# Side-chain requirements for a nanobody against PotA

PotA is the ATP-binding subunit of a bacterial importer of spermidine and putrescine. The site considered here is a partly helical surface where a hydrophobic patch lies among charged side chains, several of them lysines. The binder is a 120-residue nanobody, and both chains are numbered sequentially as shown. Nothing here has been tested experimentally: all structures and effects on binding are computed predictions.

Target sequence: MTNKQLKLINVSKYFNDFTAVNNISIDIEYGEFLTLLGPSGSGKTTTLNMVAGFENPSSGQILLEQQDITTVPPNKRNIGMVFQNYALFPHMTVFNNIAFPLKMRKISTKKIKKKTNEILELVKLPDLGERYPNQLSGGQQQRIALARALVFKPKILLMDEPLGALDKKLRDHMRLEIKHLQNNLNITVIYVTHDQEEALTMSDRIAIMNNGNIVQLDTPEKLYNSPAKLFVSNFIGESNSLKGKTIKADKDFIKIQTIHG

Starting nanobody: QVQLQESGGGLVQAGGSLRLSCAASGSIPRILSMGWYRQAPGKEREFVAGIFFLSDEKYADSVKGRFTISRDNDTVYLQMNSLKPEDTAVYYCAAATRLSRDSPGDFEYWGQGTQVTVSS

In the starting model, Phe53 and Leu54 of the binder's CDR2 cover the patch formed by target Ile119, Leu122, Val151 and Leu185. Binder Ser55 hydrogen-bonds to target Glu118, and binder Asp56 pairs with target Lys115 and Lys153, while CDR1 and CDR3 add further contacts. Each candidate is built from, and compared with, the current lead, initially this starting design.

## 1. Positions 32, 53, 55 and 97

With glutamate in place of Leu32, aspartate in place of Phe53, alanine in place of Ser55 and proline in place of Thr97, predicted affinity falls sharply. No reliable pose emerges. Two hydrophobic groups that touched target Leu185 become acids, and the hydroxyl that bonded to target Glu118 disappears. Burying charge is probably costly, but no single replacement can be blamed.

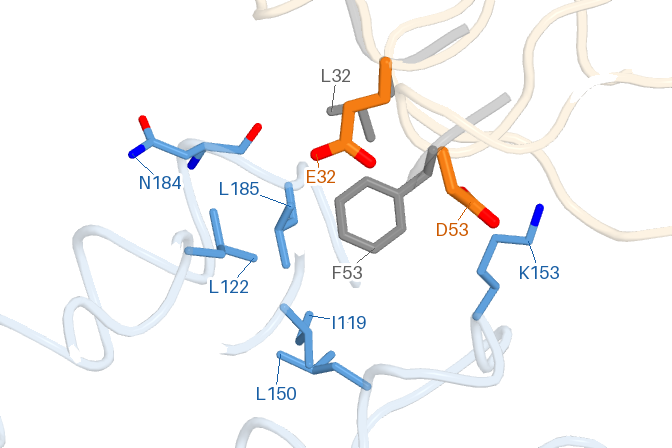
Aspartate in place of Phe53 and glutamate in place of Leu32, overlaid on the earlier pose near target Ile119, Leu122 and Leu185, with old side chains gray, new ones orange and target residues blue. Only one of the repeated predictions is pictured each time, with dashes for its possible hydrogen bonds; only those that persist from model to model count as bonds in the text.

## 2. Position 30

Tyrosine in place of Arg30 is expected to reduce affinity greatly. The arginine only grazes target Asn184, yet the candidate cannot be placed with confidence. So marginal a contact does not explain the loss, and the starting design remains the lead.

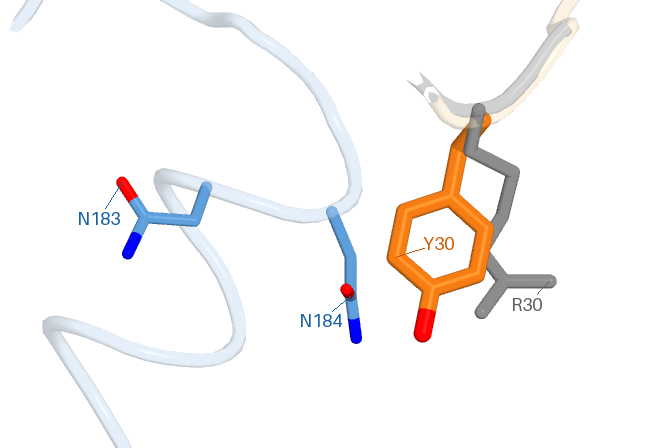
Tyrosine in place of Arg30, overlaid on the earlier pose beside target Asn183 and Asn184.

## 3. Position 101

The modelled interface improves with threonine in place of Arg101. This CDR3 arginine hydrogen-bonded to target Asn78 and lay against target Lys153, but it also approached the like charge of target Arg105. Threonine merely brushes Lys153, while binder Ser100 gains contact with target Lys155 and binder Leu54 loses contact with target Lys115. In this pose, removing a positive charge from basic surroundings may outweigh the lost hydrogen bond. This candidate becomes the current lead.

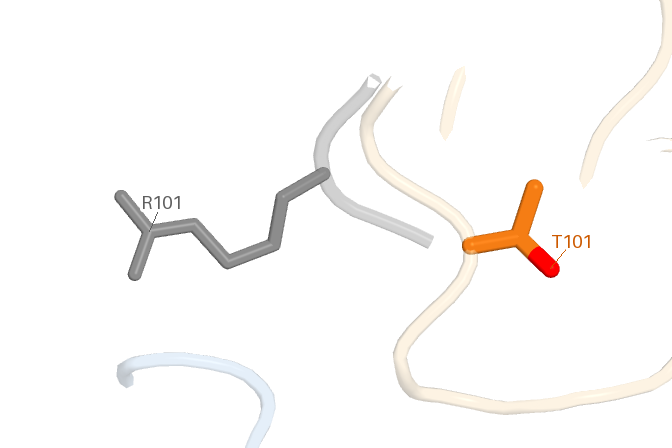
Threonine in place of Arg101, with the old binder overlaid on the new pose and no target residue near enough to draw.

## 4. Positions 29, 30, 54 and 97

This candidate carries tyrosine in place of both Pro29 and Arg30, glutamine in place of Leu54 and valine in place of Thr97, and its predicted affinity falls steeply. Its placement is uncertain. Of the old residues, only Leu54 made substantial contact, with target Glu118 and Val151. A polar amide may suit that position poorly, although the four effects cannot be separated.

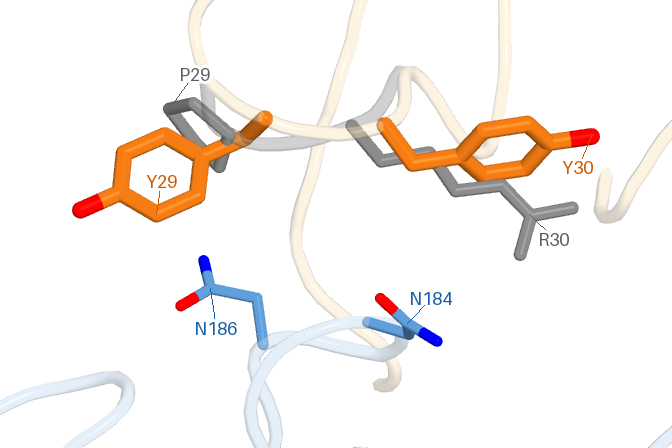
Tyrosines in place of Pro29 and Arg30, overlaid on the earlier pose near target Asn184 and Asn186.

## 5. Position 32

Isoleucine in place of Leu32 leaves predicted affinity essentially unchanged. Both isomers rest on target Leu185, suggesting that either branching pattern serves. Binder Phe53 gains contact with target Ile119 and Leu122 but loses a backbone hydrogen bond to target Lys153, and binder Leu54 regains target Lys115. The replacement is not kept.

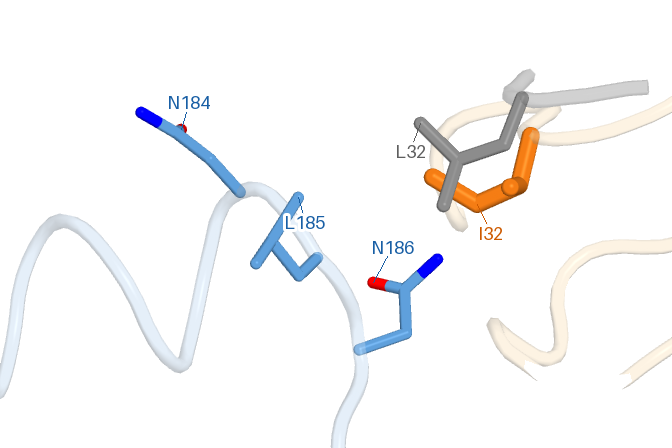
Isoleucine in place of Leu32, beside target Asn184, Leu185 and Asn186.

## 6. Position 103

Predicted affinity rises with tyrosine in place of Ser103. Neither residue touches the target consistently. Binder Phe53 and Leu54 show the same gains and loss as in candidate 5, which brought no benefit, so the contacts do not account for the result. An indirect effect on CDR3 conformation is possible. Tyr103 joins Thr101 in the current lead.

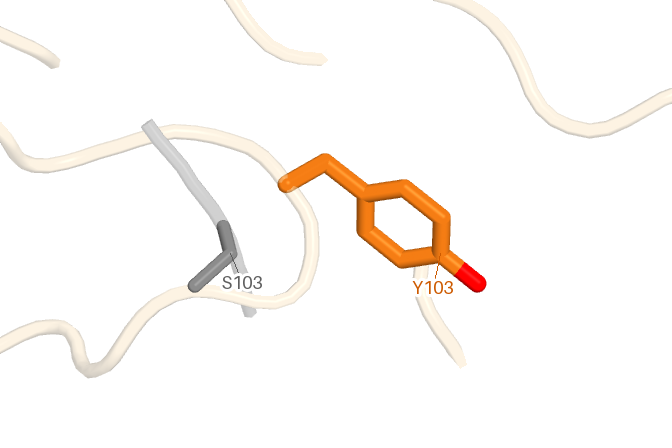
Tyrosine in place of Ser103, with no target residue near enough to draw.

## 7. Positions 53, 56, 100 and 101

Given isoleucine in place of Phe53, glutamate in place of Asp56, tryptophan in place of Ser100 and glutamine in place of Thr101, the modelled interface deteriorates severely. No dependable pose is found. The ring spanning the hydrophobic patch is gone, the acid that paired with target Lys111, Lys115 and Lys153 is longer, and a bulky indole replaces a small residue beside target Lys155. Any of these could disturb the fit.

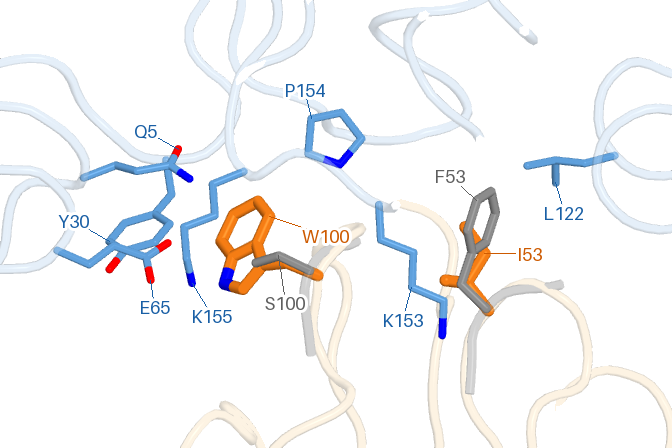
Tryptophan in place of Ser100 and isoleucine in place of Phe53, with target residues including Leu122, Lys153 and Lys155.

## 8. Position 30

Tyrosine in place of Arg30, now in the lead carrying Thr101 and Tyr103, is expected to reduce affinity. The ring settles against target Asn184, which arginine hardly reached, and binder Leu99 gains a backbone hydrogen bond with target Leu185. These added contacts leave the decline unexplained, and the lead is unchanged.

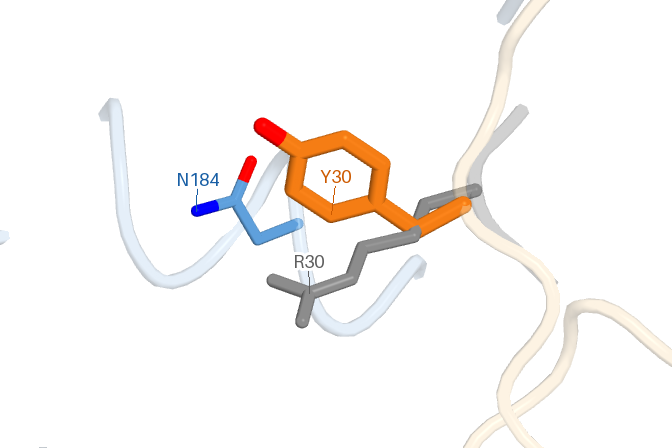
Tyrosine in place of Arg30, next to target Asn184.

## 9. Position 101

When arginine returns in place of Thr101, predicted affinity falls markedly. The light contact with target Lys153 gives way to no persistent contact, and binder Asp56 loses its salt bridge to target Lys111. As in candidate 3, a positive charge here seems unfavorable near this basic surface, though no direct repulsion is evident this time.

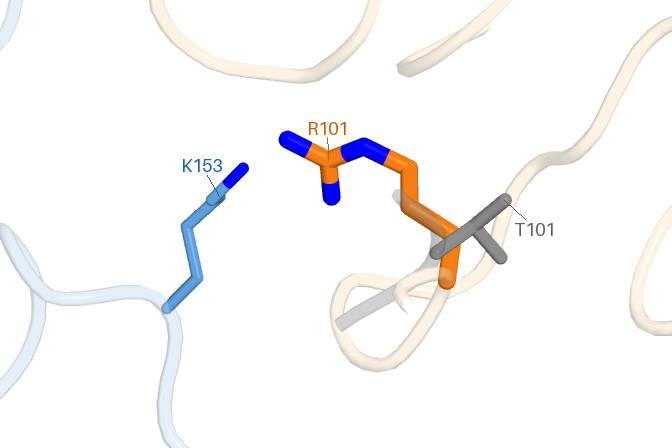
Arginine in place of Thr101, near target Lys153.

## 10. Position 98

The modelled interface is about as good with lysine in place of Arg98. Both long, basic side chains lie against the target's Tyr30, so the guanidinium group appears dispensable. Binder Arg30 also moves closer to target Asn184. The current lead keeps Arg98.

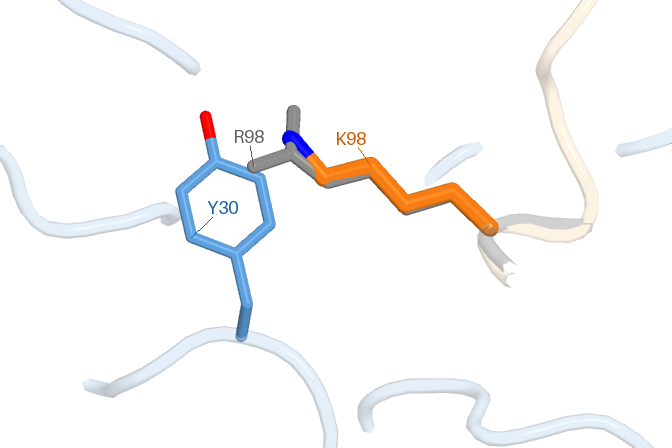
Lysine in place of Arg98, against the target's Tyr30.

## 11. Position 53

Tyrosine in place of Phe53 brings a large fall in predicted affinity. The new hydroxyl bonds to the backbone of target Leu150, and the ring still touches target Lys153, but it no longer packs against Ile119, Leu122 or Leu185. Binder Asp56 and Leu99 also lose their contacts with Lys153. New hydrogen bonds from binder Arg30 to target Asn184 and binder Thr101 to Lys153 do not compensate. Satisfying the hydroxyl probably draws the ring off the hydrophobic patch.

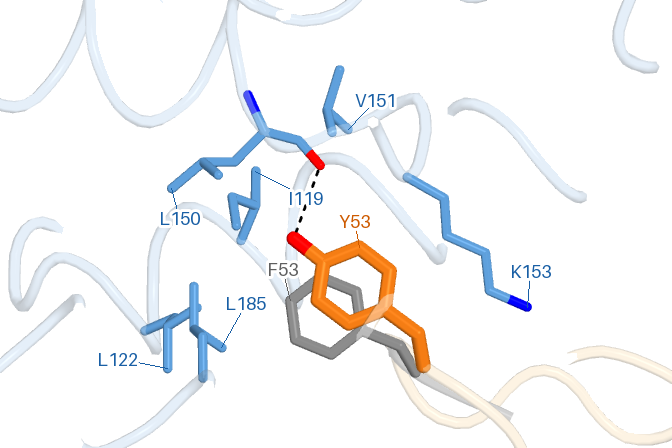
Tyrosine in place of Phe53, among target Ile119, Leu122, Leu150, Lys153 and Leu185.

## 12. Positions 53, 54, 97 and 100

Together, isoleucine in place of Phe53, arginine in place of Leu54, serine in place of Thr97 and glutamate in place of Ser100 are expected to reduce affinity drastically. The complex has no well-defined arrangement. Both central hydrophobic residues change, one shrinking and the other bringing positive charge to a position against target Lys115, Ile119 and Val151. This is a plausible cause, though it is not isolated.

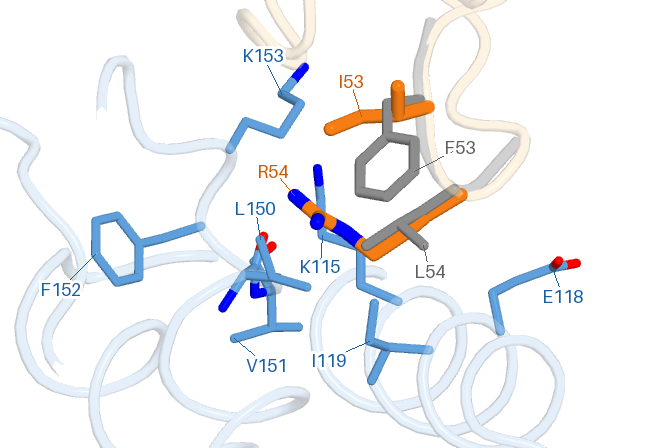
Arginine in place of Leu54 and isoleucine in place of Phe53, overlaid on the earlier pose near target Lys115, Ile119, Val151 and Lys153.

## 13. Position 57

Predicted affinity holds steady with arginine in place of Glu57. The glutamate scarcely reached target Lys114, and arginine puts a like charge near it without apparent cost. The position is probably peripheral enough for solvent to screen the charges. Glu57 is retained.

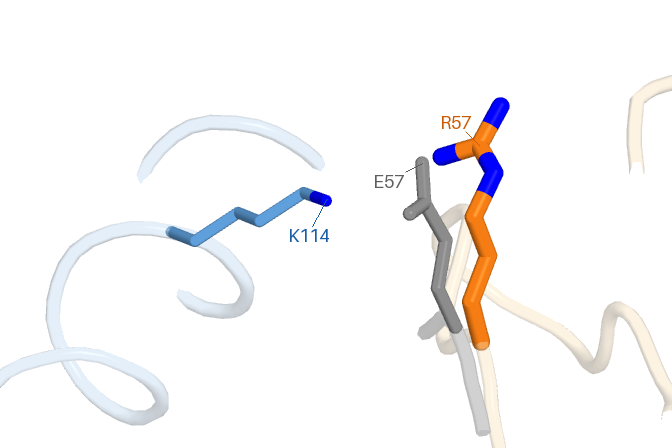
Arginine in place of Glu57, near target Lys114.

## 14. Position 32

With proline in place of Leu32, the modelled interface deteriorates. Contact with target Leu185 is lost, although binder Arg98 gains a hydrogen bond to the target's Tyr30. Since isoleucine is tolerated, the position seems to need an aliphatic side chain that reaches Leu185. Proline may also distort the CDR1 backbone.

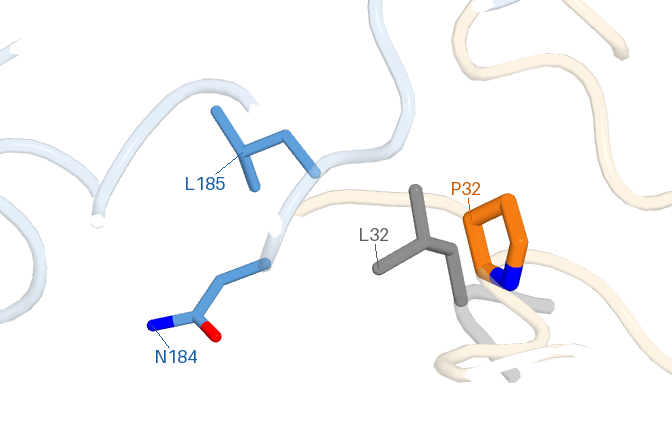
Proline in place of Leu32, near target Asn184 and Leu185.

## 15. Position 30

Glutamine in place of Arg30 makes no appreciable difference to predicted affinity. Each only skims target Asn184, suggesting that the positive charge contributes little in this pose. The current lead stands.

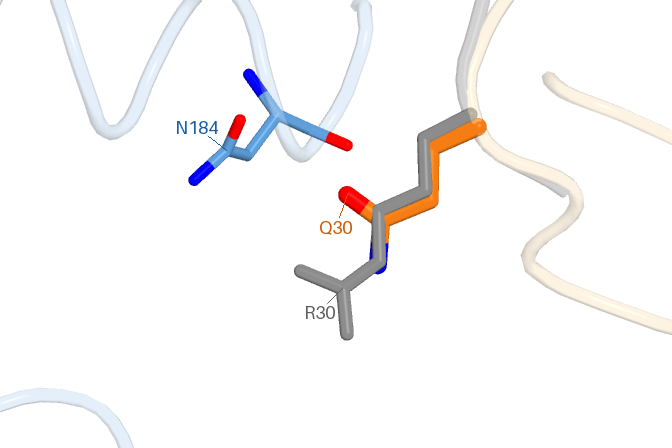
Glutamine in place of Arg30, beside target Asn184.

## 16. Positions 54, 100, 101 and 102

Predicted affinity falls heavily with isoleucine in place of Leu54, asparagine in place of Ser100, serine in place of Thr101 and glycine in place of Asp102. The model settles on no convincing pose. Glycine removes the acid that formed a salt bridge with target Lys153 and may loosen CDR3, while isoleucine reshapes the group resting on target Ile119 and Val151. Their separate costs are unknown.

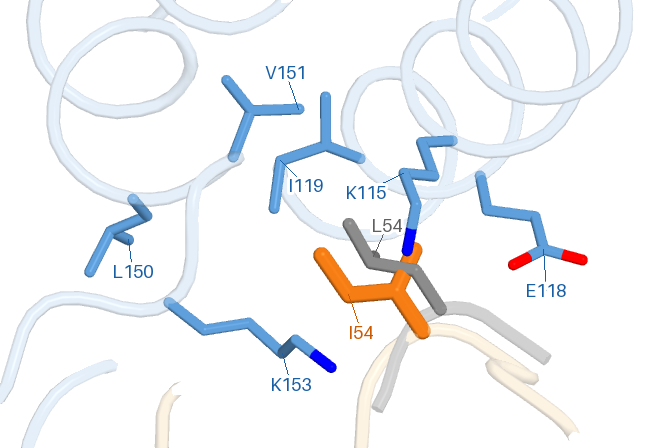
Isoleucine in place of Leu54, near target Lys115, Glu118, Ile119 and Val151.

## 17. Positions 29, 30, 98 and 101

With aspartate in place of Pro29, tyrosine in place of Arg30, lysine in place of Arg98 and arginine in place of Thr101, the modelled interface improves. The pose shifts, and two CDR1 positions that hardly touched the target now engage it. Binder Asp29 hydrogen-bonds to target His180, and binder Tyr30 lies across target Glu118, Glu121 and Leu122. In CDR3, Lys98 moves to target Asn184, while Arg101 rests on the target's Tyr30.

Binder Leu32 adds contact with target Asn184, and binder Leu54 trades packing on target Glu118 for backbone hydrogen bonds with Lys115 and Glu118. A backbone bond from binder Ser55 to target Lys114 is lost, as is the salt bridge from binder Asp56 to target Lys111.

Individually, tyrosine at 30 and arginine at 101 were unfavorable and lysine at 98 was neutral. The shift probably gives them more suitable surroundings. Asp29 is never tried alone, so the gain belongs to the combination, which becomes the lead.

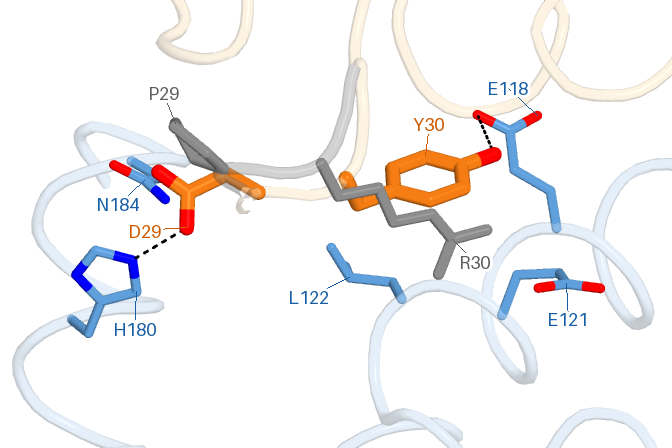
Tyrosine in place of Arg30 and aspartate in place of Pro29, with the old binder overlaid on the new pose near target Glu118, Glu121, Leu122 and His180.

## The resulting design

Candidate 17 is the best overall. It differs from the start by Asp29, Tyr30, Lys98 and Tyr103, with position 101 back to arginine. Its predicted affinity is far higher than that of the starting design, although the modelled interface is only moderately confident.

Final nanobody: QVQLQESGGGLVQAGGSLRLSCAASGSIDYILSMGWYRQAPGKEREFVAGIFFLSDEKYADSVKGRFTISRDNDTVYLQMNSLKPEDTAVYYCAAATKLSRDYPGDFEYWGQGTQVTVSS

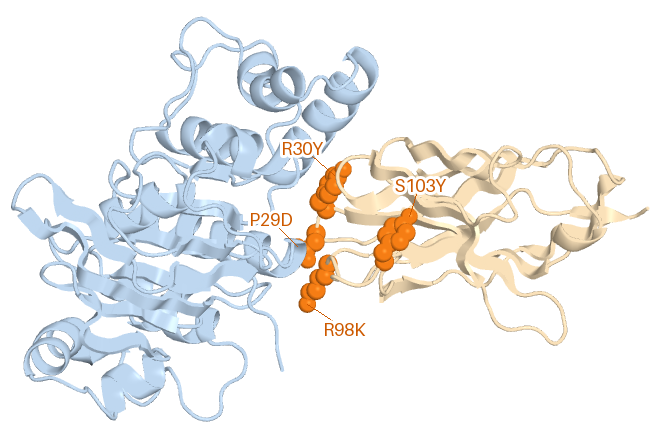
The final complex, with the target pale blue, the binder pale orange and side chains that differ from the start as orange spheres.

## What PotA asks of a binder

The predictions favor a hydrophobic center: phenylalanine at binder position 53 over target Ile119, Leu122 and Leu185, leucine at 54 against Ile119 and Val151, and leucine or isoleucine at 32 reaching Leu185. Around it, the best model keeps binder Ser55 bonded to target Glu118, binder Asp56 paired with target Lys153, and binder Leu99 joined to the backbone of target Asn184. Support for positions 54 to 56 is less direct, because they change only in combinations.

In the shifted pose, the predictions also favor aspartate at 29 facing target His180 and tyrosine at 30 on the helix bearing Glu118 and Leu122, accompanied by Lys98 and Arg101. Tyrosine at 103 is favored without any steady target contact. They disfavor tyrosine at 53, proline at 32, and either tyrosine at 30 or arginine at 101 introduced alone. Every combination that disturbs Phe53 or Leu54 also fares badly, so that pair is best preserved while the surrounding loops are varied.